# Reading a nanobody interface on YfiT

The target is YfiT, a metal-dependent hydrolase from Acidobacteriota. The site is a stretch of helices and loops that includes its N-terminus and a cluster of histidines.

Target sequence: MPETAQQYIQRILSHAEGLDGLTLLAETPSRLESLLRATSADRWRTRPAPERWSAGEVLAHLADSEIVTGWRVRSILATDGVPLQPFDQDVWAEAFRYGEIDPAESLATFSAARASLLSLLRRVDPSRRQHHGLHAERGKEFIEHLIQLYAGHDLNHLKQIEALVAS

Starting nanobody: EVQLVESGGGLVQPGGSLRLSCVGSGRYFSMASVGWYRQAPGQEPEFLARITRSGATKYADSVKGRFTISRDLAKSTVYLQMDYLKPEDTAVYYCNALDNDYNYDAWGQGTQVTVSS

Co-folded model of the target and the binder:
Amino acid sequence: MPETAQQYIQRILSHAEGLDGLTLLAETPSRLESLLRATSADRWRTRPAPERWSAGEVLAHLADSEIVTGWRVRSILATDGVPLQPFDQDVWAEAFRYGEIDPAESLATFSAARASLLSLLRRVDPSRRQHHGLHAERGKEFIEHLIQLYAGHDLNHLKQIEALVAS
Amino acid sequence: EVQLVESGGGLVQPGGSLRLSCVGSGRYFSMASVGWYRQAPGQEPEFLARITRSGATKYADSVKGRFTISRDLAKSTVYLQMDYLKPEDTAVYYCNALDNDYNYDAWGQGTQVTVSS
Repeated sequence: MPETAQQYIQRILSHAEGLDGLTLLAETPSRLESLLRATSADRWRTRPAPERWSAGEVLAHLADSEIVTGWRVRSILATDGVPLQPFDQDVWAEAFRYGEIDPAESLATFSAARASLLSLLRRVDPSRRQHHGLHAERGKEFIEHLIQLYAGHDLNHLKQIEALVAS
Repeated sequence: EVQLVESGGGLVQPGGSLRLSCVGSGRYFSMASVGWYRQAPGQEPEFLARITRSGATKYADSVKGRFTISRDLAKSTVYLQMDYLKPEDTAVYYCNALDNDYNYDAWGQGTQVTVSS
């Protein structure tokens, strides 16, 4: 049976179960940097199959996704109940030629955007963290839930990149 | 487990047309990109076309201009319209649903297309 949206969300959240989401989010940039330093450039550009992303493409996706996340979180914090526009990640990967992006550039973008996001979340009045957004596919998304979801998403992609560069 | 069902294959004369359908189940079909591939006996699988969840398309050069991929999100269906068919288009045609953001990669069982006089 195909995985439902709810089953997908639960699988991603399971990666961060019992762990503090903000702490996990803060650790991701250094973990990615360690992987980049420890492996050769060729390992980052190799796709495991024609339609499957290379590690470099996954990292480029993480960078652009963090830019989107920064916009979404700001929108939610500022105004409760805002609609969140989805993006087509496959279009972005193709249109922006992720396979040609230097992984070091992607890491720099991701790290700066993540630092900005964490600074914001730590600084805002706690009442604003009770707000939610409205995602067309996933429904209501509360800030505290999003923190855990993003942490699980980070861990999922870290495992993916580790597997890709180890081969 | 496979939750994609292809249909619309069959025997057709050279120059004819067929429309293949790939019907998916569950919410992830609407979120995945969907592609068509074909495989003739003794050959490697060949990519034909792919459509993203927002409707963006990509085609292999070998079928550009003759094949058209489209999707109907409300019906959870992706179509491959195949025009000006040639004997070398004879193959089993498979649809594939893919989401690179996680490990969703599902294939149908295939539908036979035979182009013969």

The structures here are computed, and every verdict on binding is derived from them rather than measured. Each variant is built on the template, the best design so far, and compared with it. Replaced residues belong to the nanobody, and the partners they contact belong to the target. Numbering is sequential along each chain, not an antibody scheme.

## Variant 1

Problem: Put arginine in place of Ser54 and methionine in place of Ala56, both in CDR2. Ser54 hydrogen-bonds to Asp88 through side chain and backbone, while Ala56 grazes Val91. Is this a stronger or weaker candidate?

Solution: Weaker, the prediction suggests. Arg54 rests against Pro86 and Asp88, and Met56 against Val91, but the hydrogen bonds from position 54 vanish. Added bulk probably cannot repay them.

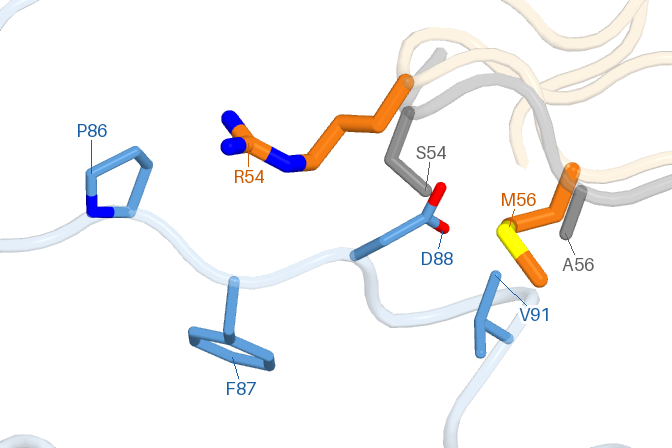
Arg54 and Met56 near target Pro86, Asp88 and Val91, with old side chains gray, new ones orange and target residues blue. In every panel, a dashed line is a polar contact in that particular model; a bond that most other predictions lack is treated as absent in the text.

## Variant 2

Problem: Try valine in place of Arg27 in CDR1 and phenylalanine in place of Tyr102 in CDR3. Arg27 brushes Glu137, and Tyr102 lies against Glu3 and Tyr8. Is this an upgrade?

Solution: Yes, a predicted upgrade, and it becomes the template. Phe102 contacts Tyr8, Ile12, His153 and Asn156, while Val27 only skims Pro2 and Glu3. Losing the hydroxyl may let the ring settle among the helices, though neither replacement is tested alone.

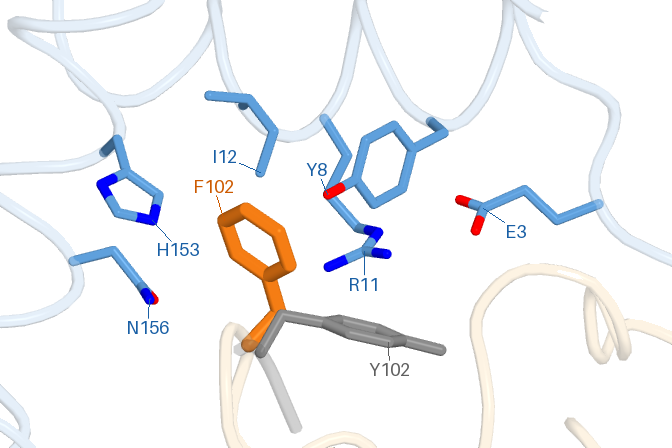
Phenylalanine in place of Tyr102, with target Tyr8, Ile12, His153 and Asn156.

## Variant 3

Problem: Take serine in place of Thr52, isoleucine in place of Leu98 and arginine in place of Asn100. Thr52 hydrogen-bonds to Asp88 and touches Asp90, and Leu98 touches Glu51 and Arg52. Asn100 hydrogen-bonds along the Glu51–Trp53 loop. True or false: this costs binding.

Solution: False; predicted binding improves, and all three replacements carry forward. Ser52 keeps threonine's contacts, and Ile98 keeps Arg52. Arg100 lies against Trp53 and Gln89 and forms a salt bridge with Asp90, which also gains a hydrogen bond from nanobody Ser33. Better pairing of this acid plausibly helps.

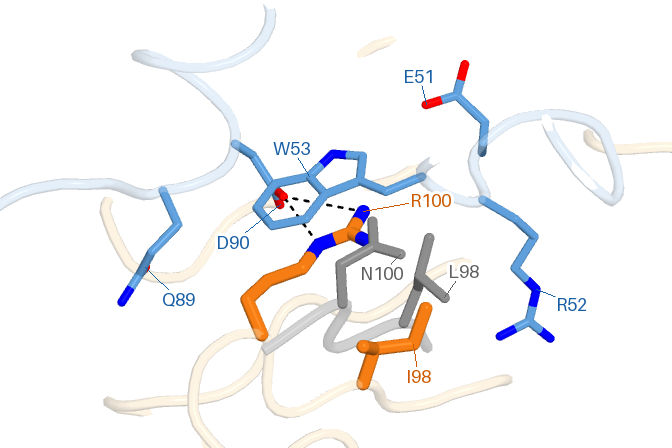
Arg100 and Ile98 with target Arg52, Trp53, Gln89 and Asp90.

## Variant 4

Problem: Consider tyrosine in place of both Ser30 and Ser33 in CDR1. Ser30 hardly reaches Glu137, and Ser33 hydrogen-bonds to Asp90. Is binding better, worse or the same?

Solution: Far worse, as modelled. Tyr30 meets Ala5 and Glu137, while Tyr33 presses on Asp90 without the hydrogen bond. The nanobody shifts, perhaps to make room for the rings.

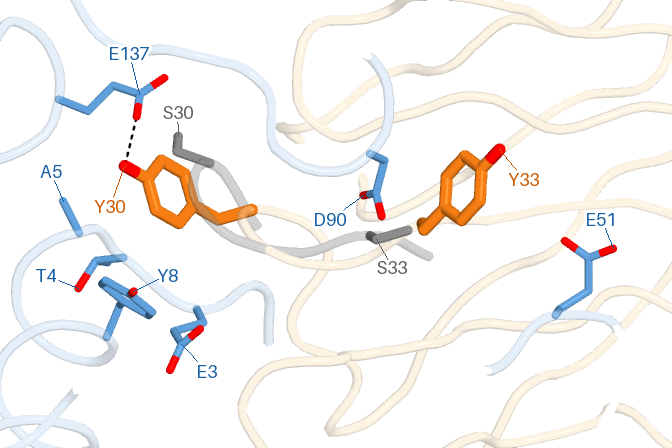
Tyr30 and Tyr33 with target Ala5, Asp90 and Glu137.

## Variant 5

Problem: Now use arginine in place of Ser30, tyrosine in place of Ser54 and tryptophan in place of Asp105. Ser30 grazes Glu137, Ser54 hydrogen-bonds to Asp88, and Asp105 pairs with Arg52. Does association become less stable?

Solution: Yes, much less stable in the prediction. Arg30 gains a salt bridge to Glu137, but Tyr54 loses the side-chain bond to Asp88, and Trp105 merely leans on Arg52. The pose moves, and the lost polar pairings likely outweigh the new one.

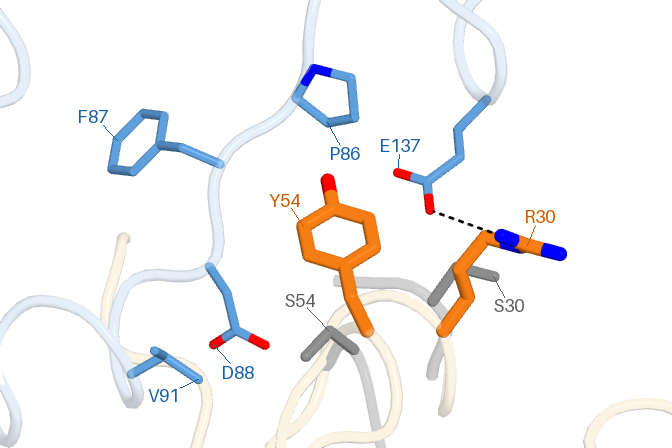
Tyr54 and Arg30 with target Pro86, Phe87, Asp88 and Glu137.

## Variant 6

Problem: Put tyrosine in place of Ser52, isoleucine in place of Arg100 and glutamate in place of Asp101. Ser52 bonds to Asp88, Arg100 pairs with Asp90, and Asp101 hydrogen-bonds to His61, Gln89 and His153. Gain, loss or neutral?

Solution: A large predicted loss. No reliable placement emerges, so there are no new contacts to read. Disturbing several polar anchors together may be too much.

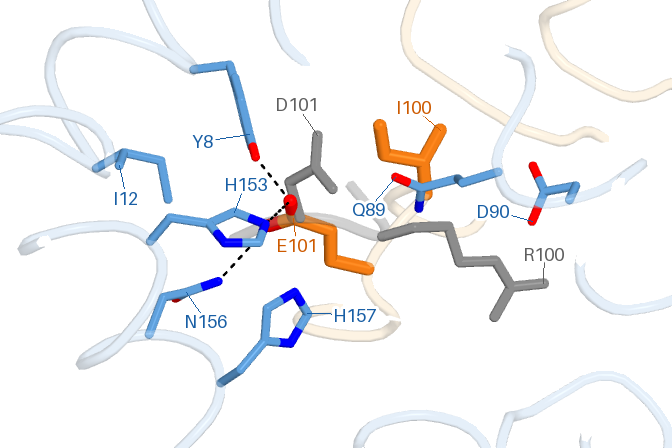
Glu101 and Ile100 with target Gln89, Asp90, His153 and His157.

## Variant 7

Problem: Try phenylalanine in place of Tyr28, threonine in place of Met31 and aspartate in place of Asn96. Tyr28 covers Glu3, Thr4, Ala5 and Tyr8 and hydrogen-bonds to the Glu137 backbone. Met31 touches Tyr8, and Asn96 grazes Arg52. Stronger or weaker?

Solution: Stronger, by prediction, and this is the new template. Phe28 keeps the ring's packing without the hydrogen bond, and Thr31 still touches Tyr8. Asp96 forms a salt bridge with Arg52, and nanobody Arg50 pairs with Glu51. Charge matching may explain the gain, but no replacement is isolated.

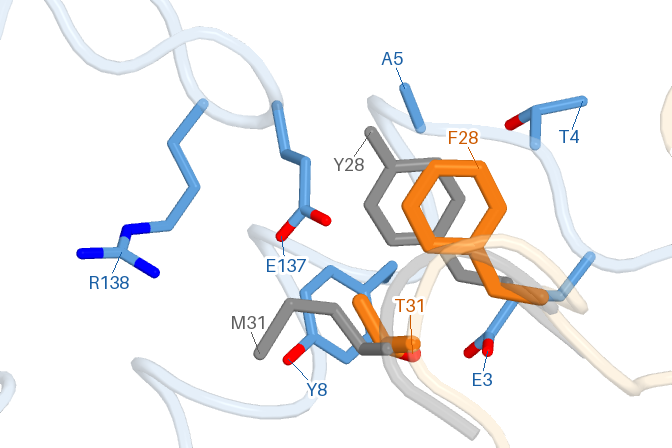
Phe28 and Thr31 with target Glu3, Thr4, Ala5 and Tyr8.

## Variant 8

Problem: Take threonine in place of Gly26, leucine in place of Thr31 and histidine in place of Ser33. Gly26 bonds backbone to backbone with Met1, Thr31 touches Tyr8, and Ser33 bonds to Asp90. Is this an upgrade?

Solution: No, a steep predicted downgrade, with no trustworthy pose. Position 31 has already accommodated the larger methionine, so suspicion falls more on crowding at 26 or 33.

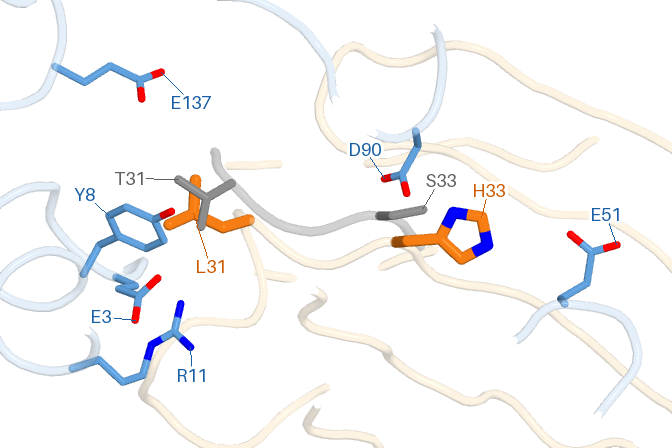
Leu31 and His33 with target Tyr8 and Asp90.

## Variant 9

Problem: Consider isoleucine in place of Arg100 and asparagine in place of Asp101. Arg100 spans Trp53, Gln89 and Asp90, while Asp101 bonds to His61, Gln89 and His153. True or false: this costs binding.

Solution: True; predicted binding falls sharply, and the nanobody's position is uncertain. Both charges disappear from the middle of CDR3, probably undoing its polar network.

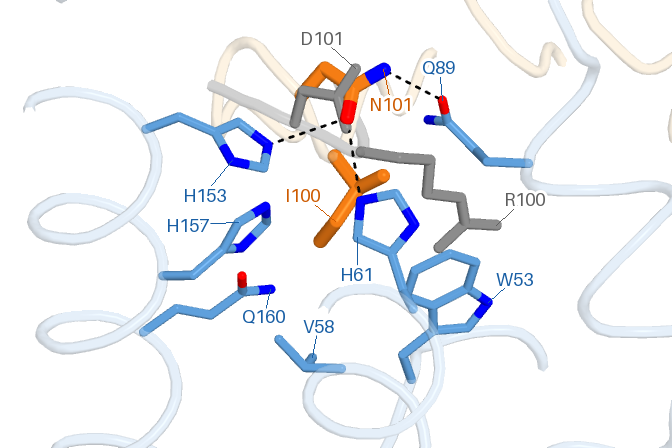
Asn101 and Ile100 with target Trp53, His61, Gln89 and His153.

## Variant 10

Problem: Use asparagine in place of Ser54 and methionine in place of Phe102. Ser54 bonds to Asp88, and Phe102 now nestles against Ile12, His15, Leu149 and His153. Better, worse or the same?

Solution: Much worse in the model. Asn54 keeps the backbone bond to Asp88 but loses the side-chain one. Met102 touches only Tyr8, and nanobody Asp99 and Tyr104 let go of Arg11. A flexible chain may fill the ring's niche poorly, though Asn54 could share the blame.

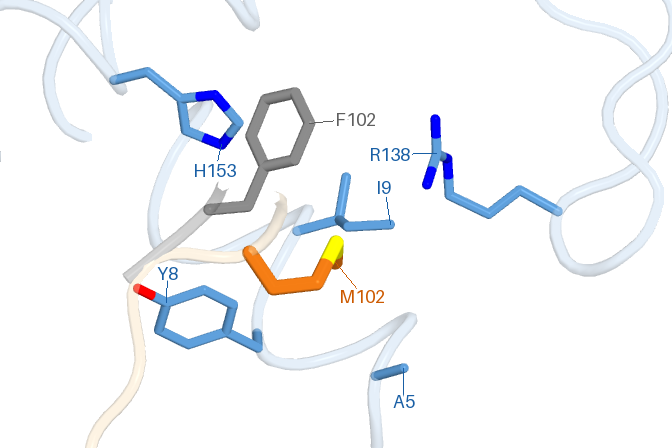
Methionine in place of Phe102 near target Tyr8 and His153, with the old binder laid onto the new pose.

## Variant 11

Problem: Put serine in place of Gly26 and asparagine in place of Asp101. Gly26 holds the Met1 backbone, and Asp101 bonds to His61, Gln89 and His153. Does association become less stable?

Solution: Yes, it is predicted to be less stable. Ser26 loses Met1. Asn101 keeps Gln89 but loses His61 and His153, suggesting that these histidines prefer a carboxylate. Since a pose survives here, Ile100 probably contributes to the collapse of variant 9.

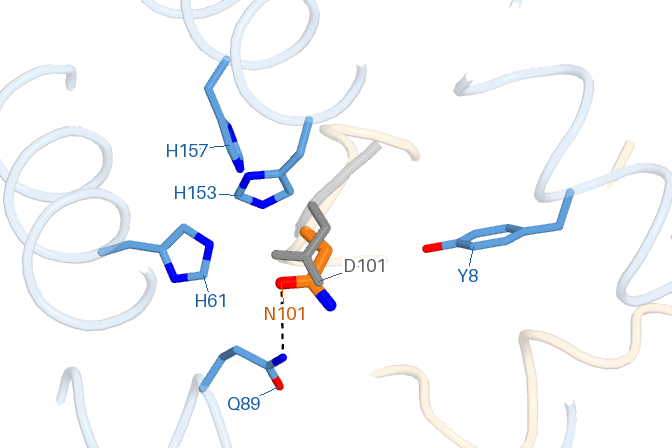
Asparagine in place of Asp101, with target His61, Gln89 and His153.

## Variant 12

Problem: Try aspartate in place of Ser33, asparagine in place of Ser54 and phenylalanine in place of Gly55. The serines bond to Asp90 and Asp88 respectively, and Gly55 skims Asp88. Gain, loss or neutral?

Solution: A heavy computed loss, without a dependable pose. Asp33 would face another acid, and the larger CDR2 residues could crowd Asp88.

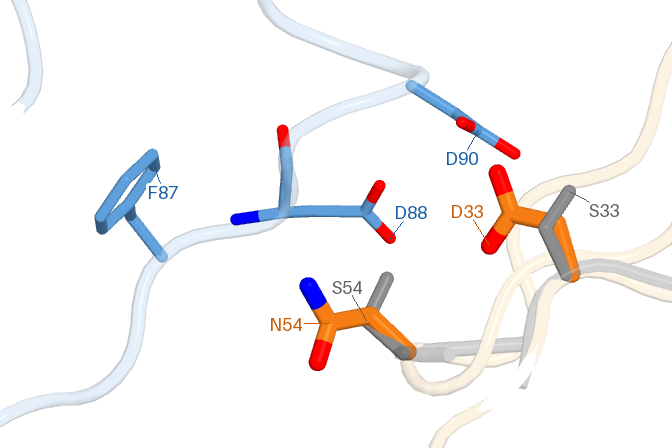
Asn54 and Asp33 near target Asp88 and Asp90, with the variant laid onto the earlier design's pose.

## Variant 13

Problem: Take glutamine in place of Gly26, methionine in place of Phe28 and glutamate in place of Ile98. Gly26 holds Met1, Phe28 covers Glu3, Thr4, Ala5 and Tyr8, and Ile98 touches Arg52. Stronger or weaker?

Solution: Far weaker, the model suggests. Glu98 gains a salt bridge with Arg52, but neither Gln26 nor Met28 keeps lasting contact. CDR1's loosened hold on the target's N-terminus likely outweighs that gain.

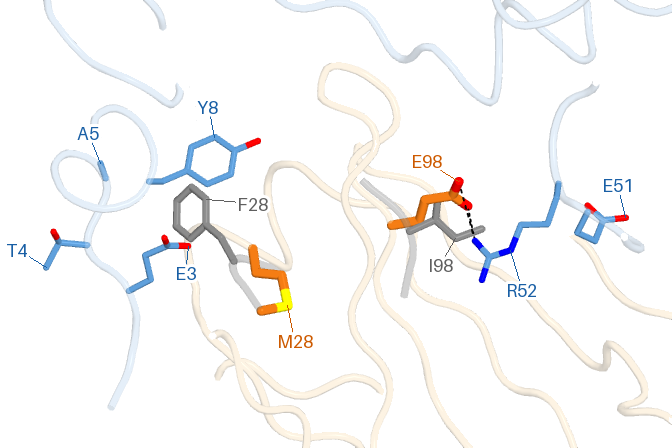
Met28 and Glu98 with target Glu3, Ala5, Tyr8 and Arg52.

## Variant 14

Problem: Consider alanine in place of Arg53, lysine in place of Arg100 and glutamate in place of Asp101. Arg53 pairs with Glu137 and bonds to Gln89, Arg100 pairs with Asp90, and Asp101 engages the histidines. Is this an upgrade?

Solution: No, a major predicted downgrade, and the pose is unresolved. Positions 100 and 101 keep their charges, so shape may matter too, although losing Arg53 could itself be responsible.

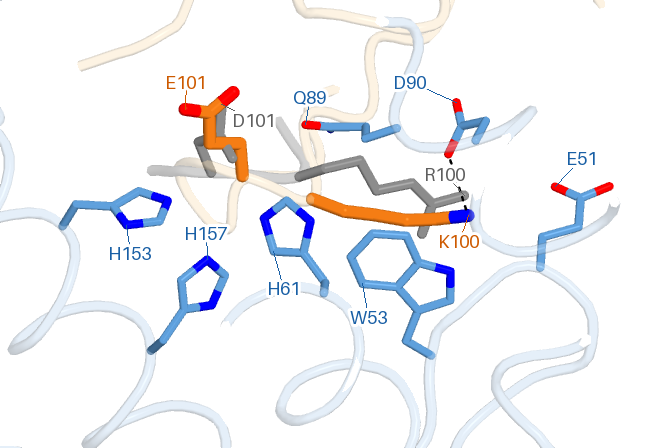
Lys100 and Glu101 with target Trp53, His61, Asp90 and His153.

## Variant 15

Problem: Use phenylalanine in place of Gly26 and leucine in place of Arg100. Gly26 bonds to Met1, while Arg100 lies against Trp53 and pairs with Asp90. True or false: this costs binding.

Solution: True, and the predicted cost is large. Leu100 touches Trp53, His61 and His157 but cannot pair with Asp90. Phe26 meets Glu3, the pose shifts, and nanobody Phe28 loses Glu3 and Thr4. Nonpolar contact seems a poor substitute for the lost bonds.

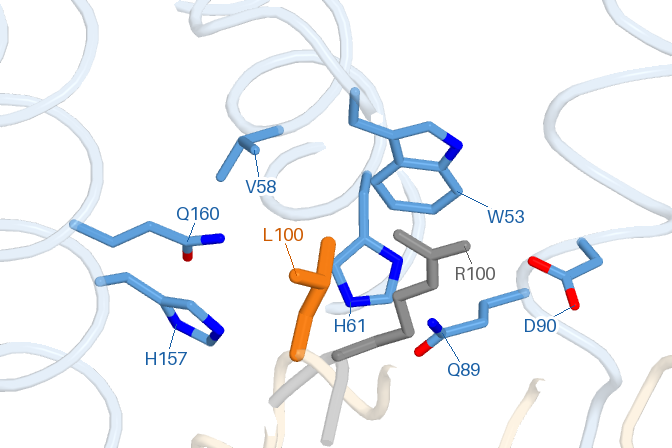
Leucine in place of Arg100, with target Trp53, His61, Asp90 and His157.

## Variant 16

Problem: Put histidine in place of Ser52, asparagine in place of Asp96 and tryptophan in place of Tyr104. Ser52 bonds to Asp88, Asp96 pairs with Arg52, and Tyr104 rests on Arg11. Better, worse or the same?

Solution: Far worse, by prediction. His52 bonds to Glu94 instead of Asp88, Asn96 forfeits the salt bridge, and Trp104 leaves Arg11. The nanobody shifts and loses backbone bonds to Met1 and Glu3, possibly because the larger rings displace it.

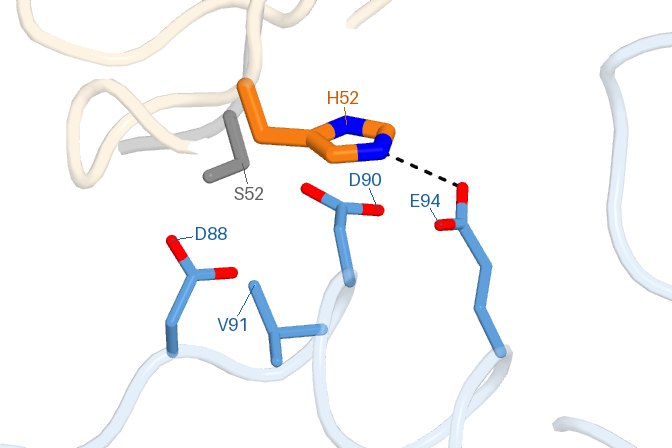
Histidine in place of Ser52, with target Asp88, Asp90 and Glu94.

## What this target wants

Variant 7, which also carries the replacements of variants 2 and 3, is the best design. Its modelled interface is confident, and its predicted binding is far better than the starting nanobody's.

Final sequence: EVQLVESGGGLVQPGGSLRLSCVGSGVFFSTASVGWYRQAPGQEPEFLARISRSGATKYADSVKGRFTISRDLAKSTVYLQMDYLKPEDTAVYYCDAIDRDFNYDAWGQGTQVTVSS

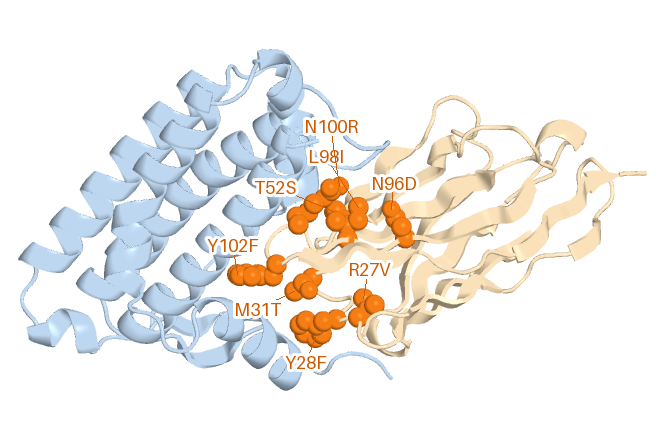
The final complex, with the target pale blue, the binder pale orange and side chains that differ from the start as orange spheres.

Because replacements come in groups, preferences at single positions remain inferences. In CDR3, the predictions favor arginine at 100, reaching target Trp53 and Asp90, and aspartate at 101, facing the target's histidines. They favor phenylalanine at 102, against target Ile12, His15 and Leu149. In CDR1, glycine at 26 and an aromatic ring at 28 hold the target's N-terminal stretch.

Small hydroxyl side chains at nanobody positions 33, 52 and 54 suit target Asp88 and Asp90. Around them, opposite charges pair up: nanobody Asp96 and Asp105 with target Arg52, nanobody Arg50 and Lys58 with target Glu51, and nanobody Arg53 with target Glu137.

The predictions argue against enlarging Gly26 or those serines, putting methionine in place of either phenylalanine, and altering Arg100 or Asp101, even conservatively.